# Designing a minibinder for the repressor NrdR

The target is NrdR, a transcriptional repressor from Opitutus terrae. The binding site is a largely helical surface toward the C-terminal end of the sequence shown.

Target sequence: MRCPKCTSIEDKVIDSRISKEGSTIRRRRECLECGYRFSTTESLVRDGIVVIKRDGRREEFSRDKLLHAVRAACHKRPVDVEQITMLIEDVIDMLEAHYDSEIPSAAIGDAVMQRLRSMDQVAYVRFASVYKEFRDVSEFMQEISALGKKEK

Starting binder, 93 residues: GKEEFLREFEKFQKELNKGFDKKIKEDPSPDMRKAYRNAKKVLKKVRDRIEADPFTVLDLIDKFMEEYKGNSAMMRFFRPLLGFVRKQLKKMQ

This is the structural model for those sequences.
């Protein structure tokens, strides 16, 4: 990897940490020319993954779009960037284990909400509020009373 | 703008309060009756914040969510409240 300080491409890996599912590796590197230490992340390229929206439309999967949505839900919460990054990679790994090349958008949302609930309840509510639009009083009343419904 | 946001919120607040008032009288659970009363109080505070400074209303809702963290009924109430408020704030841009 090109050193950000001296632009040498000669470095050594001094530490590696692998995601739970093995698809993402975070590496600490040291430049062999100047000794500068820096970090890199490696992940599988996930070409051709398609998200099936609720209305049937197809959209290319975007890790960055998902990352931005989770970051927004975690704004001003005691959740660091590493926790968010690992949540995203865990979600992607789980989805790829259960789906081939087409993933329902509901499955993505559910996977994120399940993990956010144990991480930060406020971030969970913020994220979940984007997934359901409540348009009438009946849906509001039903939600607070929780009659016949379970949170995931 | 701000005037339309406030009008739409007051419409929802009026209808919600009617439903909450019925539930306060009829729900056998003291905890749920308290949650309905607290939801009414939150709606009033949010309405007043929209009138005073709509661009800080999300900060107010965040404060309430932290206050009621662990209360299942109130956290369920905040989900649709947030959705409504965010939609209205987008319209102001």
């Amino acid at each position: 990897m090109r050193c950000p300080k001296c632009t040498s491409i000669e470095d050594k890996v001094i530490d590696s940490r692998i995601s739970k599912e093995g698809s993402t590796i975070r590496r600490r590197r040291e430049c062999l020319e100047c000794g500068y230490r820096f970090s890199t992340t490696e992940s599988l390229v996930r070409d051709g993954i398609v998200v099936i929206k609720r209305d049937g439309r197809r959209e290319e999967f975007s890790r960055d779009k998902l990352l931005h949505a989770v970051r927004a839900a975690c704004h001003k919460r005691p959740v660091d960037v590493e926790q968010i990054t690992m949540l995203i990679e865990d979600v992607i790994d789980m989805l790829e284990a259960h789906y081939d090349s087409e993933i329902p958008s509901a499955a993505i949302g559910d996977a994120v909400m399940q993990r956010l609930r144990s991480m930060d309840q406020v971030a969970y509510v913020r994220f979940a509020s984007v997934y359901k639009e409540f348009r009438d009083v009946s849906e509001f009343m039903q939600e607070i009373s929780a009659l016949g419904k379970k949170e995931k | 703008g701000k005037e339309e946001f406030l009008r739409e919120f007051e419409k929802f607040q009026k209808e919600l309060n009617k439903g909450f008032d019925k539930k306060i009288k009829e729900d056998p659970s003291p905890d749920m009756r308290k949650a309905y009363r607290n939801a009414k109080k939150v709606l009033k505070k949010v309405r007043d914040r929209i009138e005073a400074d709509p661009f800080t209303v999300l900060d107010l809702i965040d404060k309430f969510m932290e206050e009621y963290k662990g209360n299942s009924a109130m956290m369920r109430f905040f989900r649709p409240l947030l959705g409504f408020v965010r939609k209205q704030l987008k319209k102001m841009q």

All structures and binding verdicts here come from computed models of the interface, not from measurement. Each candidate carries one or two replacements in the binder and is compared with the reference, the best design so far.

## Candidate 1

The binder's Phe77, in helix 4, packs against target Ile144. Arg86, in the same helix, hydrogen-bonds to the target's Ser129 and Arg126 backbone, close to that arginine's positive charge. Were the binder to carry p.Phe77Asp and p.Arg86Gln, how would it fare?

Prediction: Likely far worse than the reference.

No reliable bound arrangement emerges. Putting a carboxylate against an isoleucine is a plausible cause, but this pair alone cannot assign the blame.

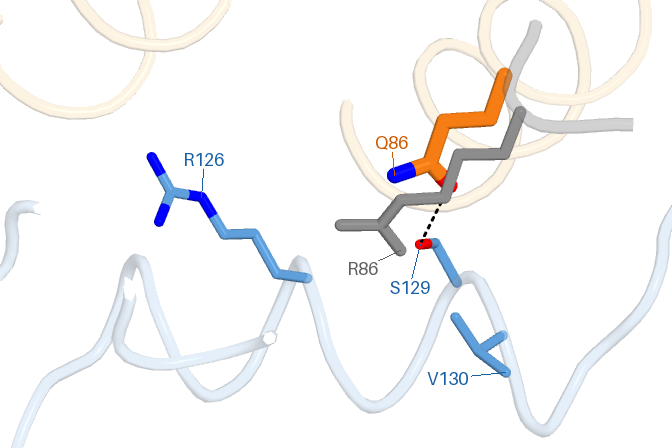
The p.Arg86Gln replacement near target Arg126, Ser129 and Val130, with the old side chain gray, the new one orange and target residues blue. Dashes in these pictures mark polar contacts in a single prediction; the text counts only contacts that most of the models share.

## Candidate 2

Binder Met75, in helix 4, rests on target Gln121 and Val125. Suppose p.Met75Asn were present. Would this become a poorer binder?

Prediction: Yes, a much poorer one.

The model cannot place the binder with confidence. Short, polar asparagine probably fails to cover Val125 as methionine does.

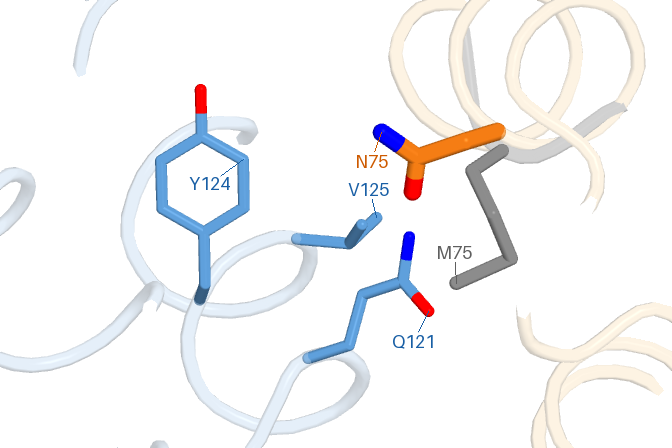
The p.Met75Asn variant overlaid on the reference's pose, with target Gln121, Tyr124 and Val125.

## Candidate 3

Binder Leu16, in helix 1, lies against target Val137 and Phe140. Is the p.Leu16Glu variant worse at binding than the reference?

Prediction: Yes, far worse.

Its position on the target is uncertain. A charge between two nonpolar side chains would give up water with no partner to compensate, which may explain the loss.

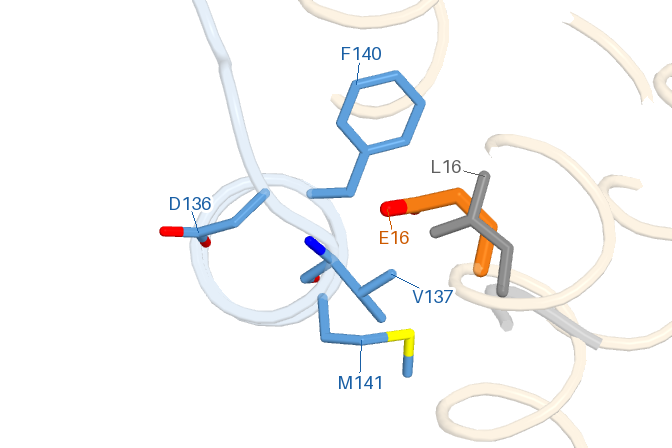
The p.Leu16Glu variant overlaid on the reference's pose, with target Asp136, Val137, Phe140 and Met141.

## Candidate 4

Binder Phe84, in helix 4, has no consistent contact with the target. Would ordering p.Phe84Trp give a better binder?

Prediction: No, a roughly equivalent one.

The larger ring only grazes target Phe134, apparently too lightly to matter.

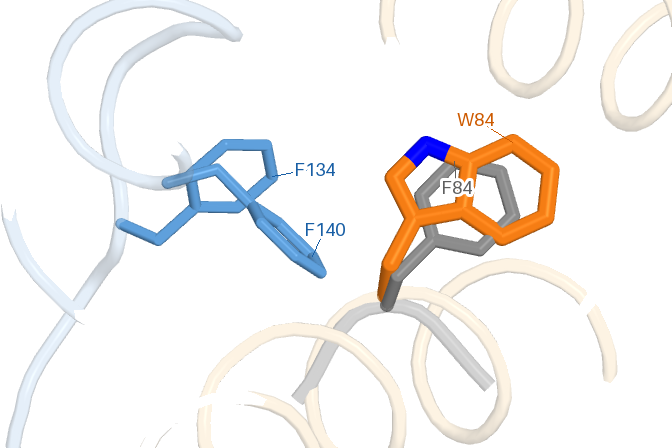
The p.Phe84Trp replacement with target Phe134 and Phe140.

## Candidate 5

Binder Phe20, in helix 1, packs against target Met141 and Ile144, while Arg86 bonds to target Arg126 and Ser129. How do p.Phe20Leu and p.Arg86Asn together alter the interaction?

Prediction: They leave it essentially unaltered.

Leu20 keeps only the Met141 contact, and Asn86 just brushes Ser129. Binder Leu16 now also reaches Met141, and binder Met32 meets target Leu147, so new nonpolar packing may offset the losses.

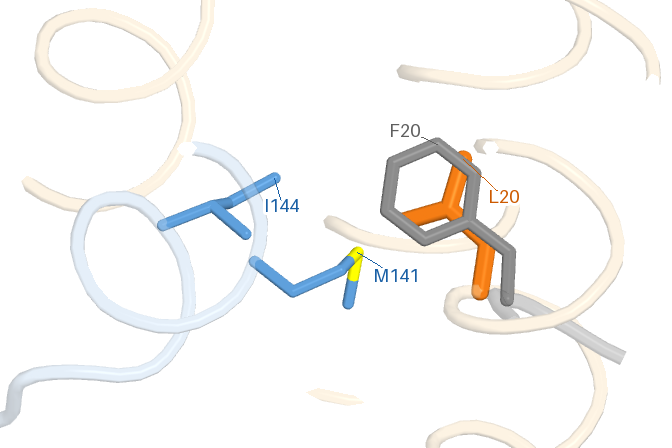
The p.Phe20Leu replacement with target Met141 and Ile144.

## Candidate 6

Binder Lys69, in the loop before helix 4, touches target Gln121 and sits near the positively charged target Arg77. Were the binder to carry p.Lys69Arg, how would it fare?

Prediction: Likely on par with the reference.

Arg69 gives up the Gln121 contact and remains near Arg77. Exchanging one cation for another presumably preserves any repulsion.

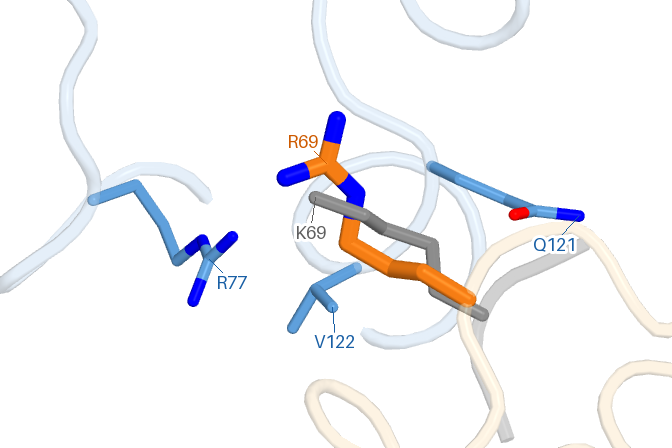
The p.Lys69Arg replacement with target Arg77, Gln121 and Val122.

## Candidate 7

Binder Arg79, in helix 4, contacts target Ala128, Ser129, Lys132 and Phe134. It forms a salt bridge with target Glu143 but shares the charge of nearby Lys132. Suppose p.Arg79Val were present. Would this become a poorer binder?

Prediction: No, a better one.

Val79 nestles against Val125, Ala128 and Phe134. Compact nonpolar packing and relief from Lys132's charge seem to outweigh the lost salt bridge. This candidate becomes the reference.

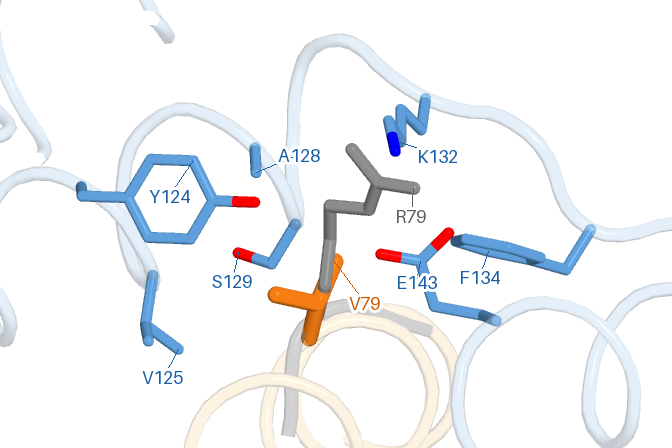
The p.Arg79Val replacement with target Val125, Ala128, Lys132, Phe134 and Glu143.

## Candidate 8

Binder Arg86 still hydrogen-bonds to the target's Ser129 and Arg126 backbone. Is the p.Arg86Gln variant worse at binding than the reference?

Prediction: No, they are comparable.

Gln86 keeps the Ser129 bond and sheds both the backbone bond and the like-charge pairing, perhaps an even trade. This points to Asp77 as the problem in candidate 1, although the reference has since changed.

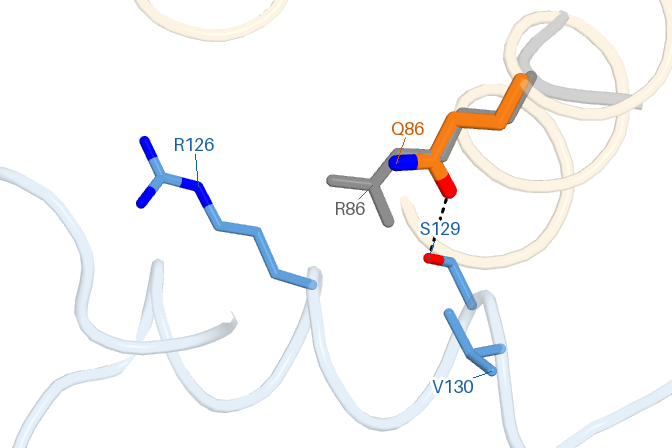
The p.Arg86Gln replacement with target Arg126, Ser129 and Val130.

## Candidate 9

Binder Glu66, in helix 3, forms a salt bridge with target Arg77. Would ordering p.Glu66Val give a better binder?

Prediction: No, an equivalent one.

Val66 makes only glancing contact with target Arg77 and Val122. The bridge seems to add little, as is common where water competes for charged groups.

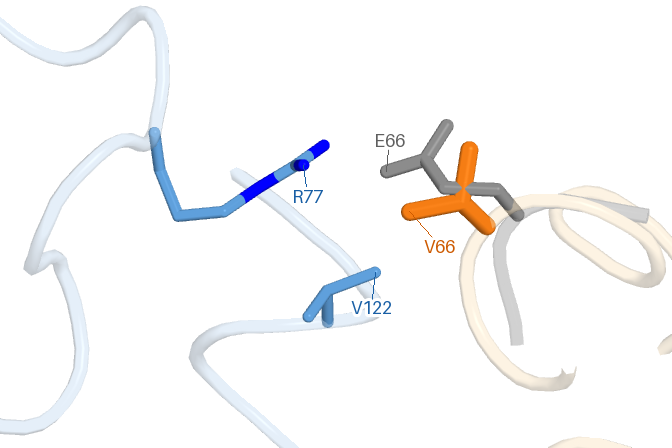
The p.Glu66Val replacement with target Arg77 and Val122.

## Candidate 10

Binder Pro80, in helix 4, lies on target Phe134 and Phe140, and Arg86 bonds to target Arg126 and Ser129. How do p.Pro80Leu and p.Arg86Leu together alter the interaction?

Prediction: It stays about the same.

Leu80 meets the same two rings, while Leu86 skims target Ser129 and Val130. Binder Phe20 shifts from target Ile144 to Phe140, binder Phe77 also leaves Ile144, and binder Lys23 bonds to target Ser145. Gains and losses may cancel.

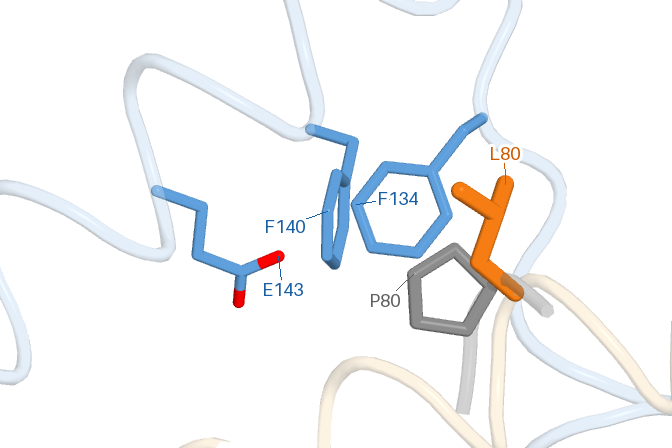
The p.Pro80Leu replacement with target Phe134, Phe140 and Glu143.

## Candidate 11

Binder Val79 sits against target Val125, Ala128 and Phe134. Were the binder to carry p.Val79Trp, how would it fare?

Prediction: Likely worse than the reference.

Trp79 keeps Val125 and Ala128 and adds Ser129 and Lys132, but loses Phe134. Binder Phe20 and Phe77 both leave target Ile144. The ring may be too bulky here, though those last two losses also occur in candidate 10 without a net penalty.

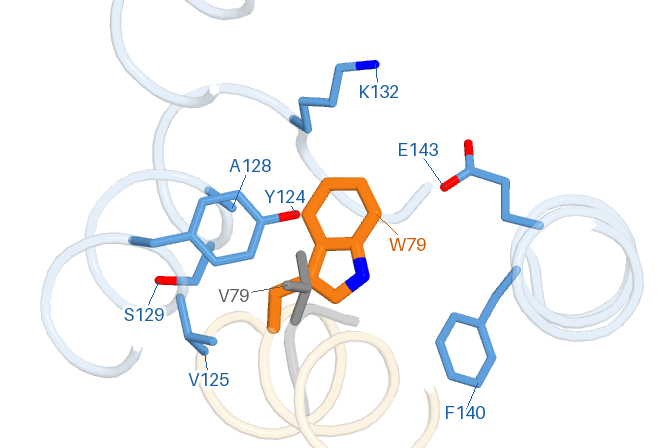
The p.Val79Trp replacement with target Val125, Ala128, Ser129 and Lys132.

## Candidate 12

The reference retains Val79, packed on target Val125, Ala128 and Phe134. Suppose p.Val79Gly were present. Would this become a poorer binder?

Prediction: Yes, a far poorer one.

Gly79 scarcely reaches target Val125 and Ser129, and binder Phe77 loses target Ile144. Glycine probably leaves a gap and may loosen the helix. Together, the variants at 79 suggest a need for a modest nonpolar side chain.

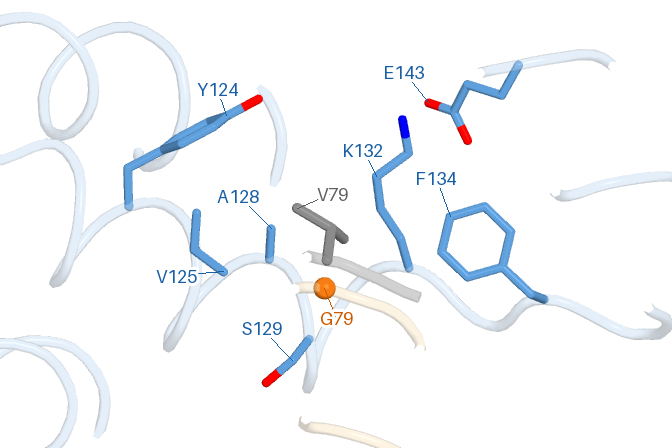
The p.Val79Gly replacement with target Val125, Ala128, Ser129 and Phe134.

## Candidate 13

Binder Lys69 remains in its loop, touching target Gln121 and close to target Arg77. Is the p.Lys69Ile variant worse at binding than the reference?

Prediction: No, it is better.

Ile69 packs onto target Val122. Elsewhere, binder Arg76 moves away from target Arg117 and bonds to the target's Ile144 backbone. Trading repulsion for nonpolar contact probably helps, which would explain why arginine at 69 brings no gain. This becomes the reference, carrying Ile69 and Val79.

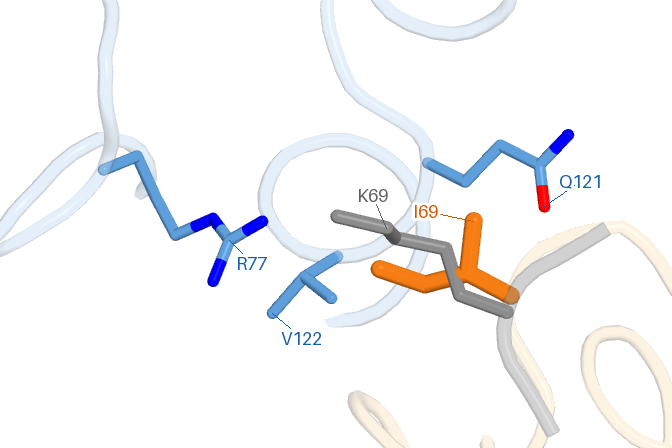
The p.Lys69Ile replacement with target Arg77, Gln121 and Val122.

## Candidate 14

Binder Pro80 now contacts target Phe134, Phe140 and Glu143. Would ordering p.Pro80Phe give a better binder?

Prediction: No, a similar one.

Phe80 touches Phe134, Val137 and Phe140. Binder Phe20 moves from target Ile144 to Phe140, which binder Phe12 no longer reaches. The ring seems to redistribute packing more than add to it.

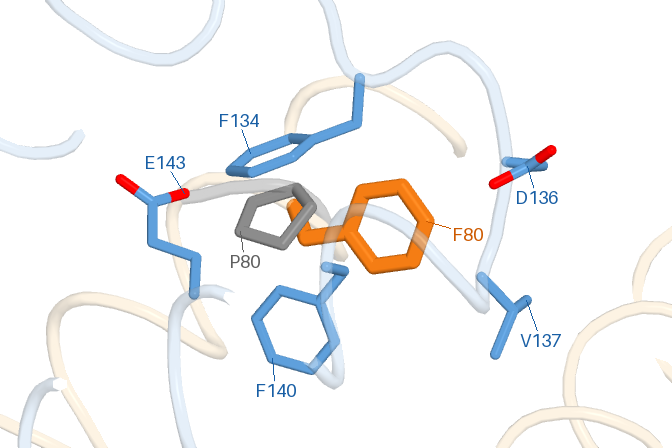
The p.Pro80Phe replacement with target Phe134, Val137, Phe140 and Glu143.

## Candidate 15

In the binder's helix 1, Phe12 packs against target Phe140 and Lys23 grazes target Met141. How do p.Phe12His and p.Lys23Arg together alter the interaction?

Prediction: The interaction is diminished.

His12 contacts target Val137 instead, and Arg23 bonds to target Ser145. Binder Arg76 loses its packing on target Glu143 and its bond to the Ile144 backbone. Neither replacement is tested alone, and candidate 14 tolerates losing the contact between Phe12 and Phe140, so the cause is unclear.

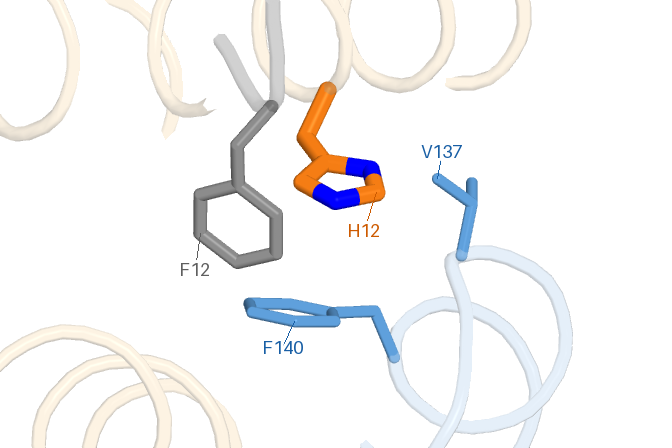
The p.Phe12His replacement with target Val137 and Phe140.

## Candidate 16

Binder Arg76, in helix 4, contacts target Glu143, Ile144 and Ala146, hydrogen-bonding to the backbone of the first two. Pro80 lies on target Phe134, Phe140 and Glu143. Were the binder to carry p.Arg76Leu and p.Pro80Phe, how would it fare?

Prediction: Likely better than the reference.

Leu76 packs among target Phe134, Glu143, Ile144 and Leu147, while Phe80 sits as in candidate 14. Since Phe80 alone changes little, the gain probably comes from leucine fitting this mostly nonpolar patch, possibly with Phe80's help. Both replacements enter the reference.

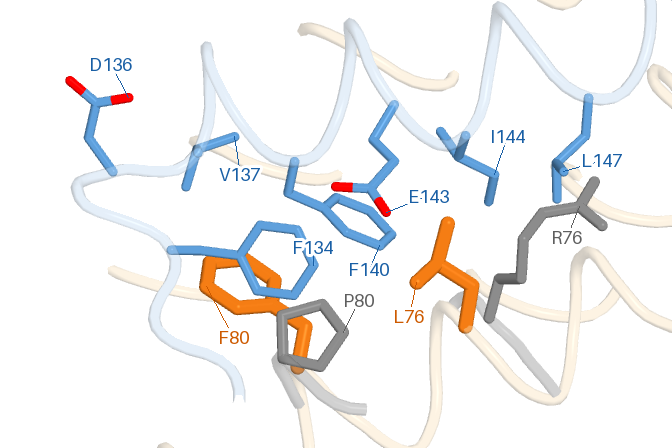
The p.Arg76Leu and p.Pro80Phe replacements with target Phe134, Val137, Phe140, Glu143, Ile144 and Leu147.

## Candidate 17

Binder Glu15, in helix 1, rests against target Val137. Suppose p.Glu15Asp were present. Would this become a poorer binder?

Prediction: No, about as good as before.

Asp15 keeps both the charge and the Val137 contact, so the extra length seems unimportant.

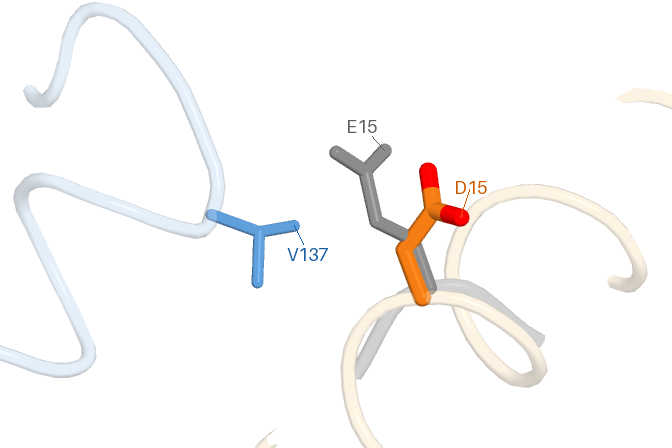
The p.Glu15Asp replacement with target Val137.

## The resulting design

Candidate 16 is the best overall, carrying p.Lys69Ile, p.Arg76Leu, p.Arg79Val and p.Pro80Phe. It is predicted to bind far better than the starting design, with a confidently modelled interface.

Final binder: GKEEFLREFEKFQKELNKGFDKKIKEDPSPDMRKAYRNAKKVLKKVRDRIEADPFTVLDLIDKFMEEYIGNSAMMLFFVFLLGFVRKQLKKMQ

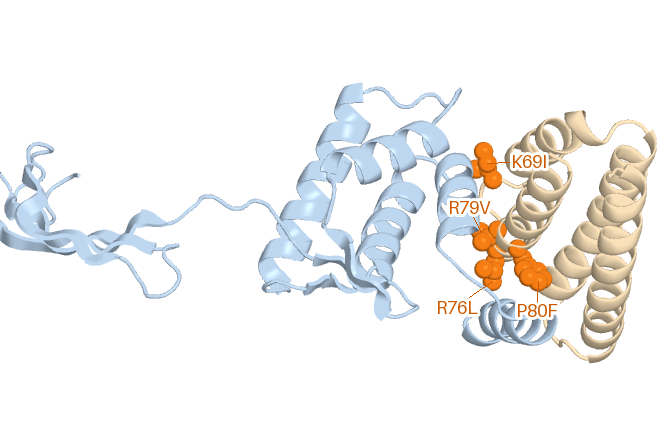
The whole final complex, with the target pale blue, the binder pale orange and side chains that differ from the start as orange spheres.

## What this target wants

The predictions favor well-fitted nonpolar side chains across two neighboring patches. Around target Val122, Val125 and Ala128, they favor binder Ile69, Met75 and the compact Val79. Around target Phe134, Val137, Phe140, Ile144 and Leu147, they favor binder Leu16, Leu76 and probably Phe77.

Other binder positions look permissive. Position 80 accepts proline, leucine or phenylalanine, and 86 accepts polar or nonpolar side chains. The salt bridge from Glu66 appears dispensable.

The predictions argue against acidic residues at 16 and probably 77, a short polar residue at 75, and either glycine or tryptophan at 79. They also prefer nonpolar residues to the positive charges at 69, 79 and probably 76, even at the cost of a salt bridge or hydrogen bonds.